# Antibody replacements against FliS

The target is the flagellar export chaperone FliS from Limnobacter, possibly a single domain of it.

Target sequence (residues cited without a prefix): MNAFDVNVDIARMYGAKAYKSVDLNTAVISATPHGLITMLMDEAIKRMRLAVIHMEERRYAEKGTCIGKAIQIIQDGLMAALNMEEGGEIALRLKGLYEYTTQQLVLSSARNDPALLQVCIDIMGEIRAGWVEIAHVADSAAKSASAGV

Starting Fv (heavy H: and light L:, each numbered sequentially): VH: DVQLQESGPSLVKPSQTLSLTCSVTGDSITSEYWSWIRKFPGNRLEYMGYVQSPRYLYYNPSLKSRISITRDTSKNQYYLDLNSVTTEDTATYYCANYNLKYWGQGTLVTVSA VL: DIVLTQSPATLSVTPGNSVSLSCRASQSINFSLHWYQQKSHESPRLLIKYTFFLQSGIPSRFRGRGRGTRFRLSINSVETEDFGMYFCQQSYEIPRTFGGGTKLEIK

Backbone model:
């Protein structure tokens, strides 16, 4: 059982705003709302992992680009798409974790401290794992939200 | 599956250097940061430090210049050296990954004359 | 250093009853609080990361709550396998620190 409540309503956490916040390539066209959020999480994690490598190899311009993109995905994609009005305690927890993660990303880049970046990857990994485990609930919530607007 | 195993002496005399090895299997030690933790009699846990490379390491200030954590990528091992030990360094020593999810079994080191 | 204070130090419980263990931080650590179980002669076992992420293989009777300075670990319907030591640990800043532990024992 993940940290998300068993009865989590995807439409209440990441309603219609999820589609407006997605900035991925052509694979997005056929994705479900749950799949779109998963793609954003995966892209953020990918950018953070690349940034670790760049930072450790002293490629600071490339590191900055990767961290900047990761922050953009988290702030403008994941956090901005949260339904704070309907998402209840889960939305508050996610918002807090996204805020903390972006703060640590900024600090990691400023200090060139890849250990802080590893913490950011770990946090996003936990969020992604919990998100994936509710896939059947997510599909049901999206279908219900579409039908009951 | 990441596995960690501590090895080294179980008895060290005061003023000597405690030296332990952590062998890592199932992952390359270059892919992550690796920790040492110890548990004193009475169940107090202390985070000792981590290593990724000579440039990216951390030592708990409580251990100051007594501690050194190093690695050997060709053996996929990392090491703890604790200098000038006293009986207060008697503890069970653990290696673990950076996020403390994977732990070794622990090795009890007694510092005694 | 951030001090984590666990209470109670010992908690006696009859199997089947529910318990709540407390961890208090000396300053805000947001959600960066983790829970471990350690049984006699075993290494610590990670139960929950970042306050509420239940780890794979950990029974759903374990649940974490909190934010900032006050955190709780709940165990619904304690089973005999749950007895042992419980530690909280923070990763908000270095050095990472642990609480003093709560011993969960049979009543």

All structures and binding effects here are computed predictions, not measurements.

## CDR-L1 and the heavy-chain loops

Trial 1. With H:T30S/H:E32G/L:N30D, predicted binding goes down from the starting design, which serves as the reference. Neither CDR-H1 position keeps a steady contact before or after, and L:Asp30 rests on the target's Tyr100 as the asparagine does. The contacts do not explain the loss.

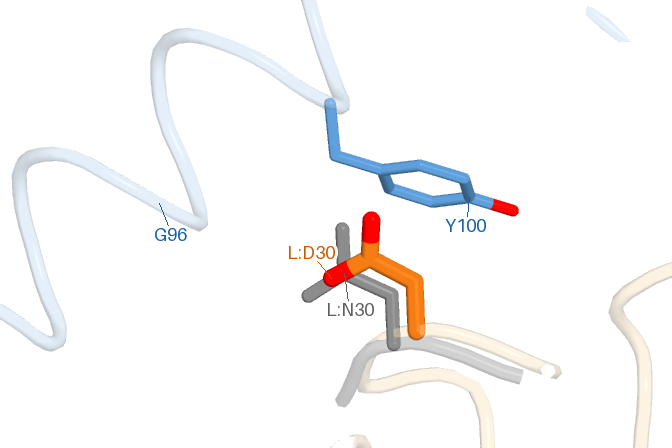
L:N30D near target Gly96 and Tyr100, with the old side chain gray, the new one orange and target residues blue. Here and below, any dashes link polar atoms that lie close in one sampled model; the discussion ignores those that don't recur across predictions.

Trial 2. The predicted affinity of H:Q52Y/L:F31L comes out far behind the reference. There, H:Gln52 grazes Glu56 and L:Phe31 covers Gly96 and Leu97. Glycine leaves a helix surface open, which may suit a flat ring. The variant cannot be placed reliably on FliS, so neither replacement can be singled out.

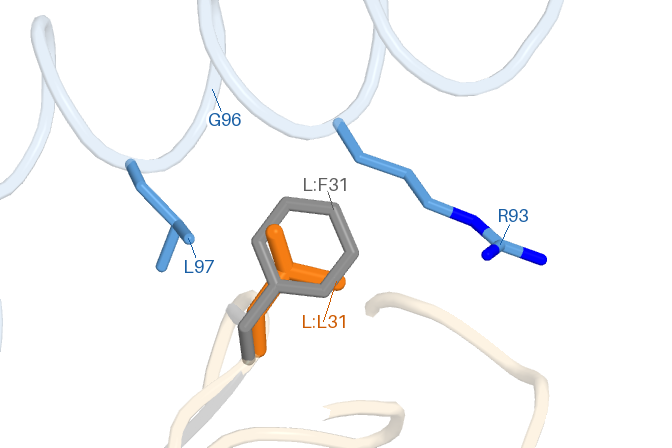
L:F31L beside target Arg93, Gly96 and Leu97.

## CDR-L2 and the aromatic contacts

Trial 3. Modelled binding with L:N30L/L:F52L worsens sharply. In the reference, L:Asn30 meets Tyr100, while L:Phe52 lies against Ala3, Arg93 and Leu97. Leucine may span that patch less well than a ring, but there is no dependable model of the new complex to check.

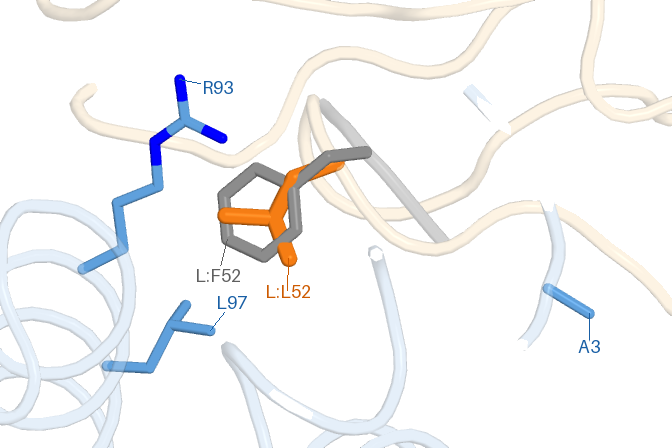
L:F52L with target Ala3, Arg93 and Leu97.

Trial 4. With H:T30S/H:Y33A/L:F52L, computed binding goes far down, and no clear binding mode emerges. H:Thr30 has no steady contact to lose, but H:Tyr33 hydrogen-bonds to Glu56 and presses on Pro114, Ala115 and Gln118. Alanine offers neither hydroxyl nor ring, which plausibly compounds the loss of L:Phe52.

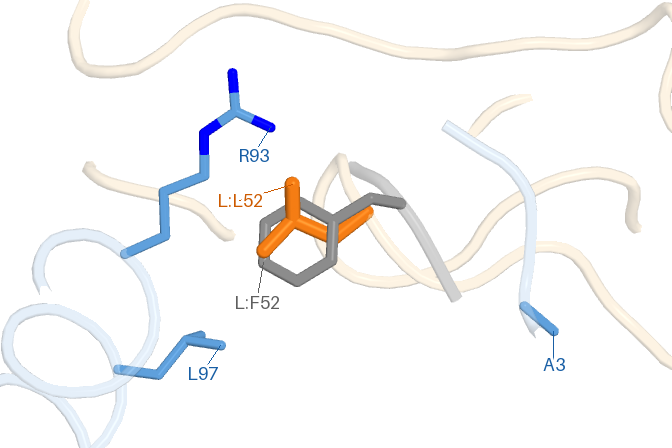
Target Ala3, Arg93 and Leu97 around L:F52L.

Trial 5. The expected affinity of H:Y33D/L:F52L falls far behind the reference, again without a trustworthy structure. The same rings are removed, and aspartate would put a negative charge near Glu56 in place of a hydrogen-bond donor. Repulsion is a possible added cost.

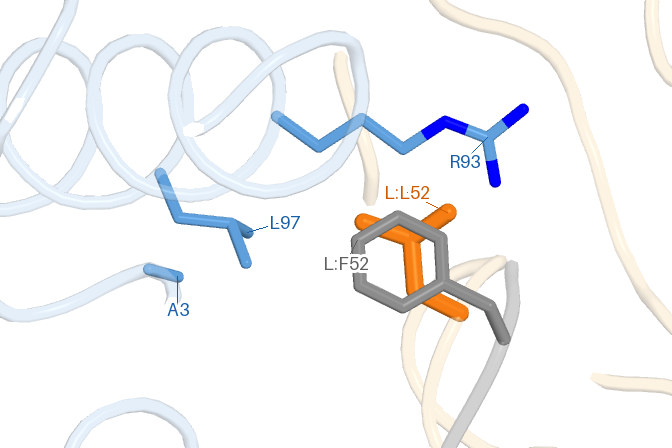
L:F52L alongside target Ala3, Arg93 and Leu97.

Trial 6. Predicted binding with H:R55L/L:F53V worsens. H:Leu55 removes a positive charge next to Arg58 but gives up most of the packing there. L:Val53 keeps the phenylalanine's contacts with Ala3 and Glu126 and loses Leu97 and Ile127. Elsewhere, H:Tyr33 leaves Ala115, and L:Arg63 approaches the like-charged Arg93. Together these changes may outweigh the relief at Arg58.

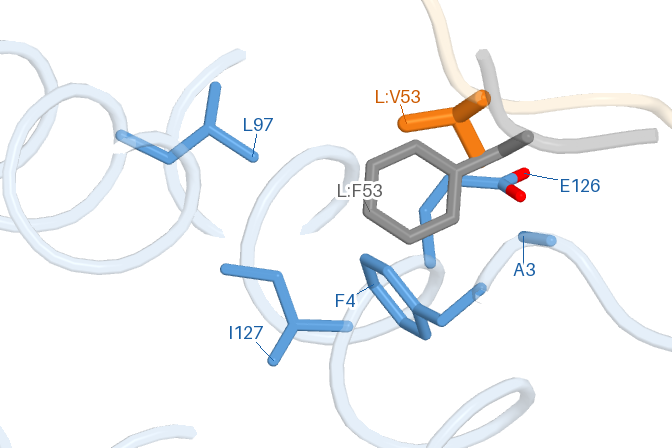
L:F53V among target Ala3, Phe4, Leu97, Glu126 and Ile127.

Trial 7. With L:F31D/L:Y92M/L:R96M, modelled binding drops steeply, and the new contacts cannot be assigned. In the reference, L:Phe31 covers Gly96 and Leu97, L:Tyr92 leans on Tyr100, and L:Arg96 only brushes Val119. Removing both rings and placing a carboxylate by a nonpolar patch is a likely cause.

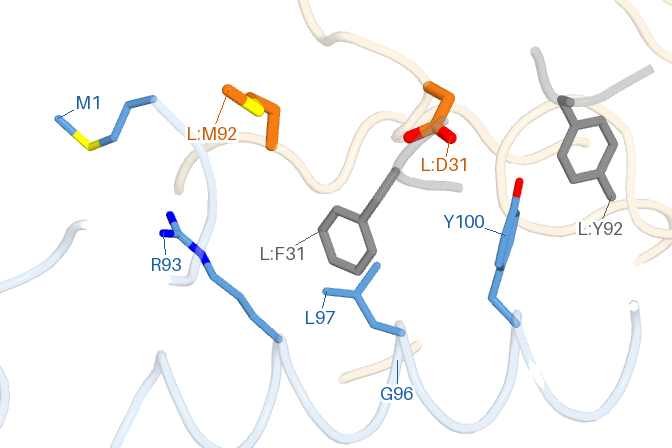
L:F31D/L:Y92M with target Arg93, Gly96, Leu97 and Tyr100.

Trial 8. The computed affinity of H:Y56F/L:F52L comes out behind the reference. H:Phe56 still sits against Glu56 and Pro114, but lacks the hydroxyl that bonds to the Met55 backbone. L:Leu52 retains Ala3 and Arg93 without reaching Leu97, and L:Tyr50 loses its packing against Glu126. Either replacement could account for the decline.

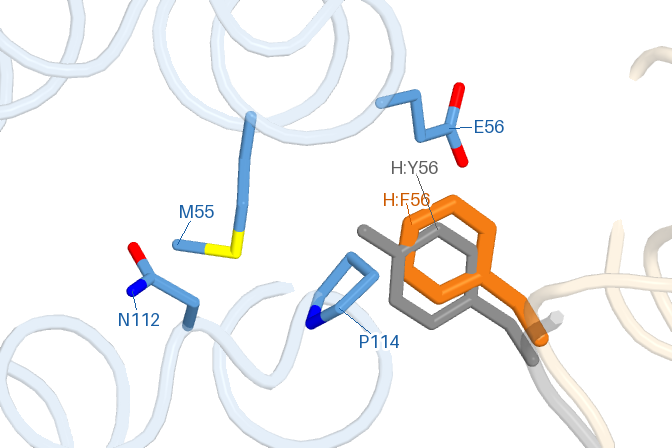
H:Y56F near target Met55, Glu56, Asn112 and Pro114.

## Around Tyr100, Val119 and Arg58

Trial 9. Predicted binding with L:T51A/L:S91N improves, and this variant becomes the reference. Neither L:Thr51 nor L:Ala51 steadily touches FliS. In CDR-L3, a glancing contact from L:Ser91 to Tyr100 gives way to one from L:Asn91 to Val119. These contacts hardly explain the gain, though an effect on loop shape is possible.

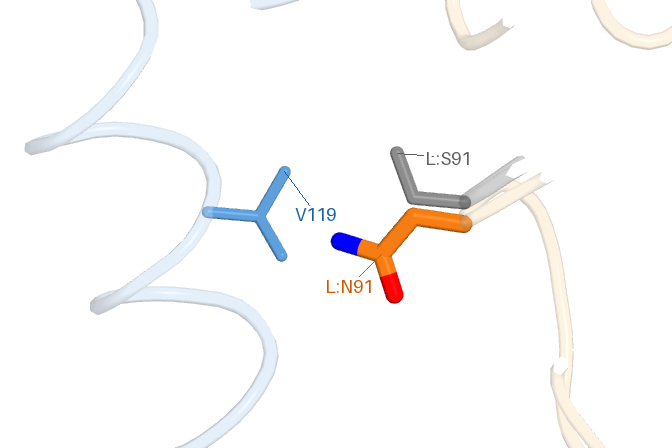
L:S91N and target Val119.

Trial 10. With H:R55Y/L:N30I, expected binding goes down. In the new reference, H:Arg55 lies against Arg58 despite their like charges and hydrogen-bonds to the Glu56 backbone. Tyrosine makes no lasting contact there. Since L:Ile30 preserves the packing on Tyr100, the lost arginine contacts are the more apparent explanation, although their effect is not isolated.

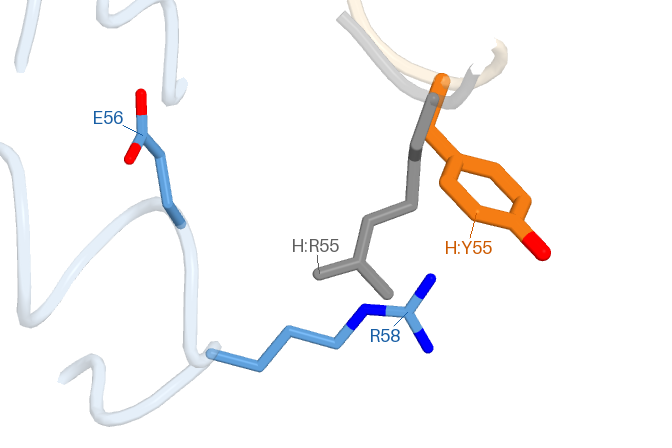
H:R55Y beside target Glu56 and Arg58.

Trial 11. The modelled affinity of L:N30D/L:S32G/L:R96Y comes out ahead, and all three replacements join the reference. L:Asp30 stays on Tyr100, while L:Gly32 gives up the serine's hydrogen bond to that residue and merely skims it. L:Tyr96, like the arginine it replaces, has no steady contact. Meanwhile, L:Phe31 gains packing on Tyr100, and framework L:Arg67 reaches Gly96. Glycine may let CDR-L1 settle differently against the helix. L:N30D also appears in the loss of trial 1, so its own effect is unresolved.

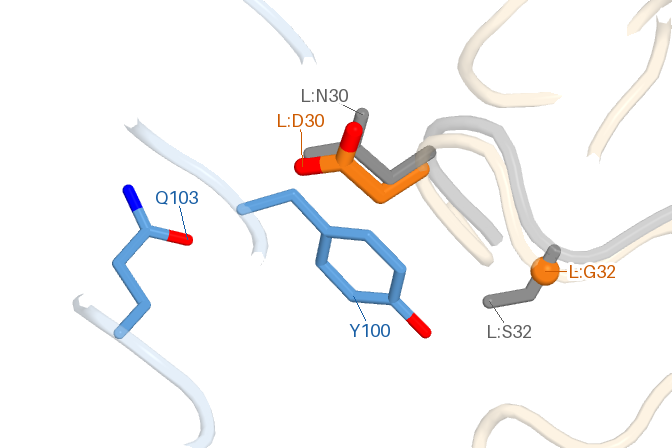
L:N30D/L:S32G near target Tyr100 and Gln103.

## The Leu97 patch and the heavy-chain contacts

Trial 12. Computed binding with H:Q52Y/L:F31L/L:F53I holds about level, and the reference stays. H:Tyr52 turns a faint contact with Glu56 into packing and a hydrogen bond. L:Leu31 keeps Gly96, Leu97 and Tyr100, while L:Ile53 keeps Leu97 and Glu126 but loses Ile127. H:Arg55 gains a bond to the Met55 backbone, L:Tyr50 meets Tyr100, and L:Arg67 leaves Gly96. Gains and losses may cancel. The pair from trial 2 is tolerated here, suggesting that its effect depends on the surrounding sequence.

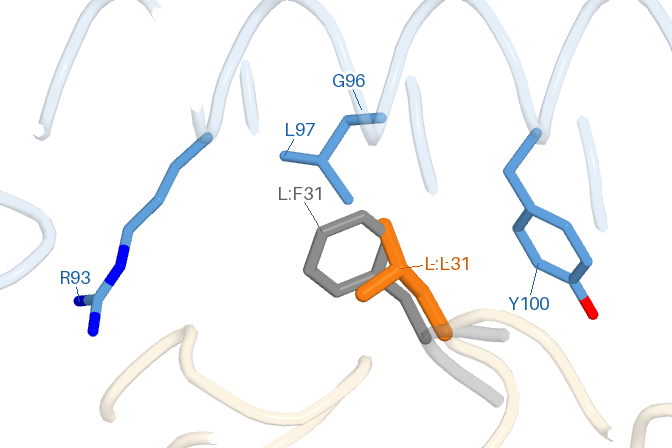
L:F31L with target Arg93, Gly96, Leu97 and Tyr100.

Trial 13. With H:S53N/L:F31L, predicted binding goes down. Neither H:Ser53 nor H:Asn53 has a stable contact, and L:Leu31 touches the same residues as phenylalanine. H:Tyr98 loses Ala115. Leucine may cover its patch less snugly, this time without compensation, but the contacts leave the cause open.

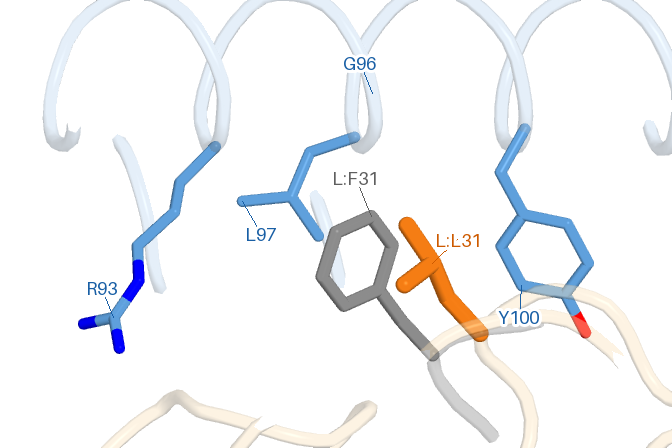
Target Arg93, Gly96, Leu97 and Tyr100 around L:F31L.

Trial 14. The expected affinity of H:Y98H/L:F53I comes out ahead, making this variant the reference. In CDR-H3, the smaller H:His98 retains Ala115 and releases Gln118. L:Ile53 keeps Glu126 and trades Leu97 and Ile127 for Phe4, while L:Tyr50 loses Val119. A better nonpolar fit against the target's N-terminal segment could contribute, but neither replacement is tested alone.

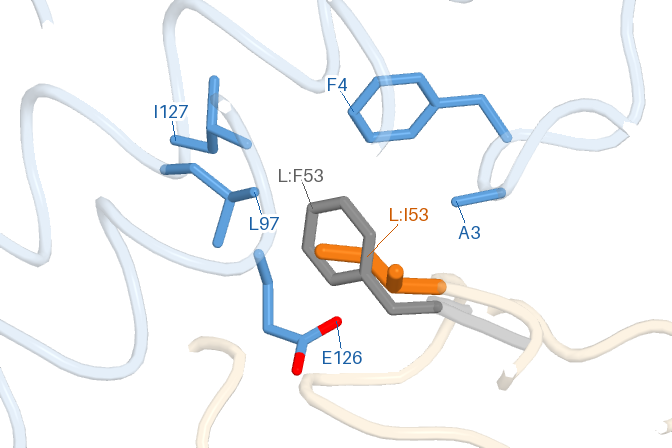
L:F53I among target Ala3, Phe4, Leu97, Glu126 and Ile127.

Trial 15. Modelled binding with H:R55D/L:Y50G/L:F52Y worsens greatly, leaving no reliable complex. Aspartate might attract Arg58, but glycine removes the L:Tyr50 hydrogen bond to Asp122 and its packing on Asp122, Ile123 and Glu126. L:Tyr52 also adds a hydroxyl where phenylalanine meets Phe4, Arg93 and Leu97. The missing L:Tyr50 ring is a plausible but unproven cause.

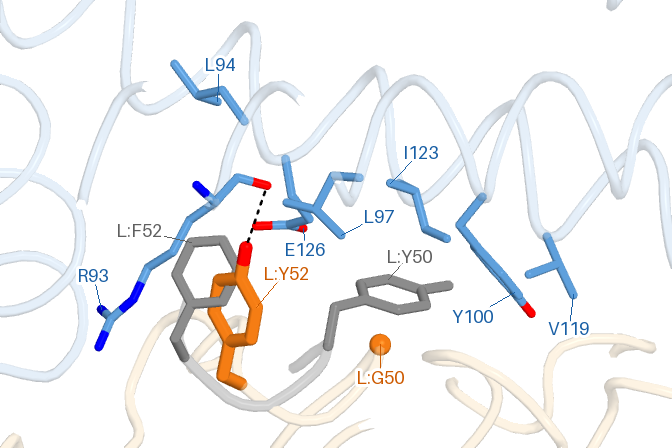
L:F52Y/L:Y50G with target Arg93, Leu97, Tyr100, Ile123 and Glu126.

## The whole interface

The best design is that of trial 14, predicted to bind far better than the start. It carries H:Y98H/L:N30D/L:S32G/L:T51A/L:F53I/L:S91N/L:R96Y.

Final sequence: VH: DVQLQESGPSLVKPSQTLSLTCSVTGDSITSEYWSWIRKFPGNRLEYMGYVQSPRYLYYNPSLKSRISITRDTSKNQYYLDLNSVTTEDTATYYCANHNLKYWGQGTLVTVSA VL: DIVLTQSPATLSVTPGNSVSLSCRASQSIDFGLHWYQQKSHESPRLLIKYAFILQSGIPSRFRGRGRGTRFRLSINSVETEDFGMYFCQQNYEIPYTFGGGTKLEIK

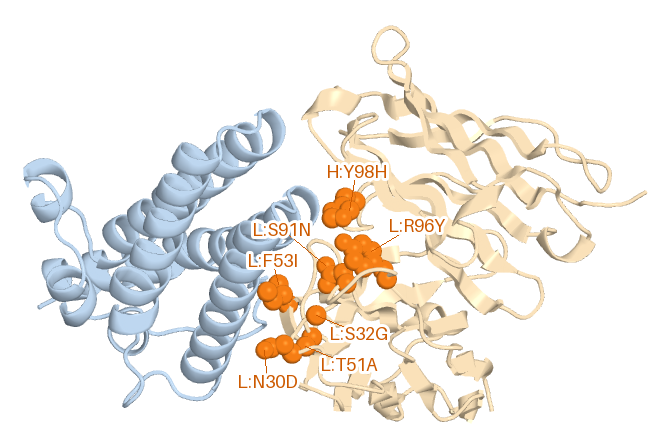
The final complex, with the target pale blue, the binder pale orange and side chains that differ from the start as orange spheres.

The predictions favor aromatic side chains across the FliS helices: L:Phe31 and L:Phe52 around Leu97, and L:Tyr92 on Tyr100. They favor tyrosine where a ring can both pack and hydrogen-bond, as H:Tyr33 does with its bond to Glu56, H:Tyr56 to the Met55 backbone and L:Tyr50 to Asp122. The acidic Asp122 and Glu126 are matched by the positive L:Lys49 and the donors H:Asn99 and L:Gln55. Framework L:Arg63 and L:Arg67 add salt bridges to Asp5 and Glu99, respectively.

The predicted gains come from combinations that leave these residues intact and alter others, including a small L:Gly32, a branched nonpolar L:Ile53 and a compact H:His98. The predictions disfavor combinations that strip the ring from H:Tyr33, L:Tyr50 or L:Phe52, put an acid in place of L:Phe31, or replace H:Arg55, despite its positively charged neighbor. Every trial changes several residues, so these preferences are firmer for the combinations than for any single replacement.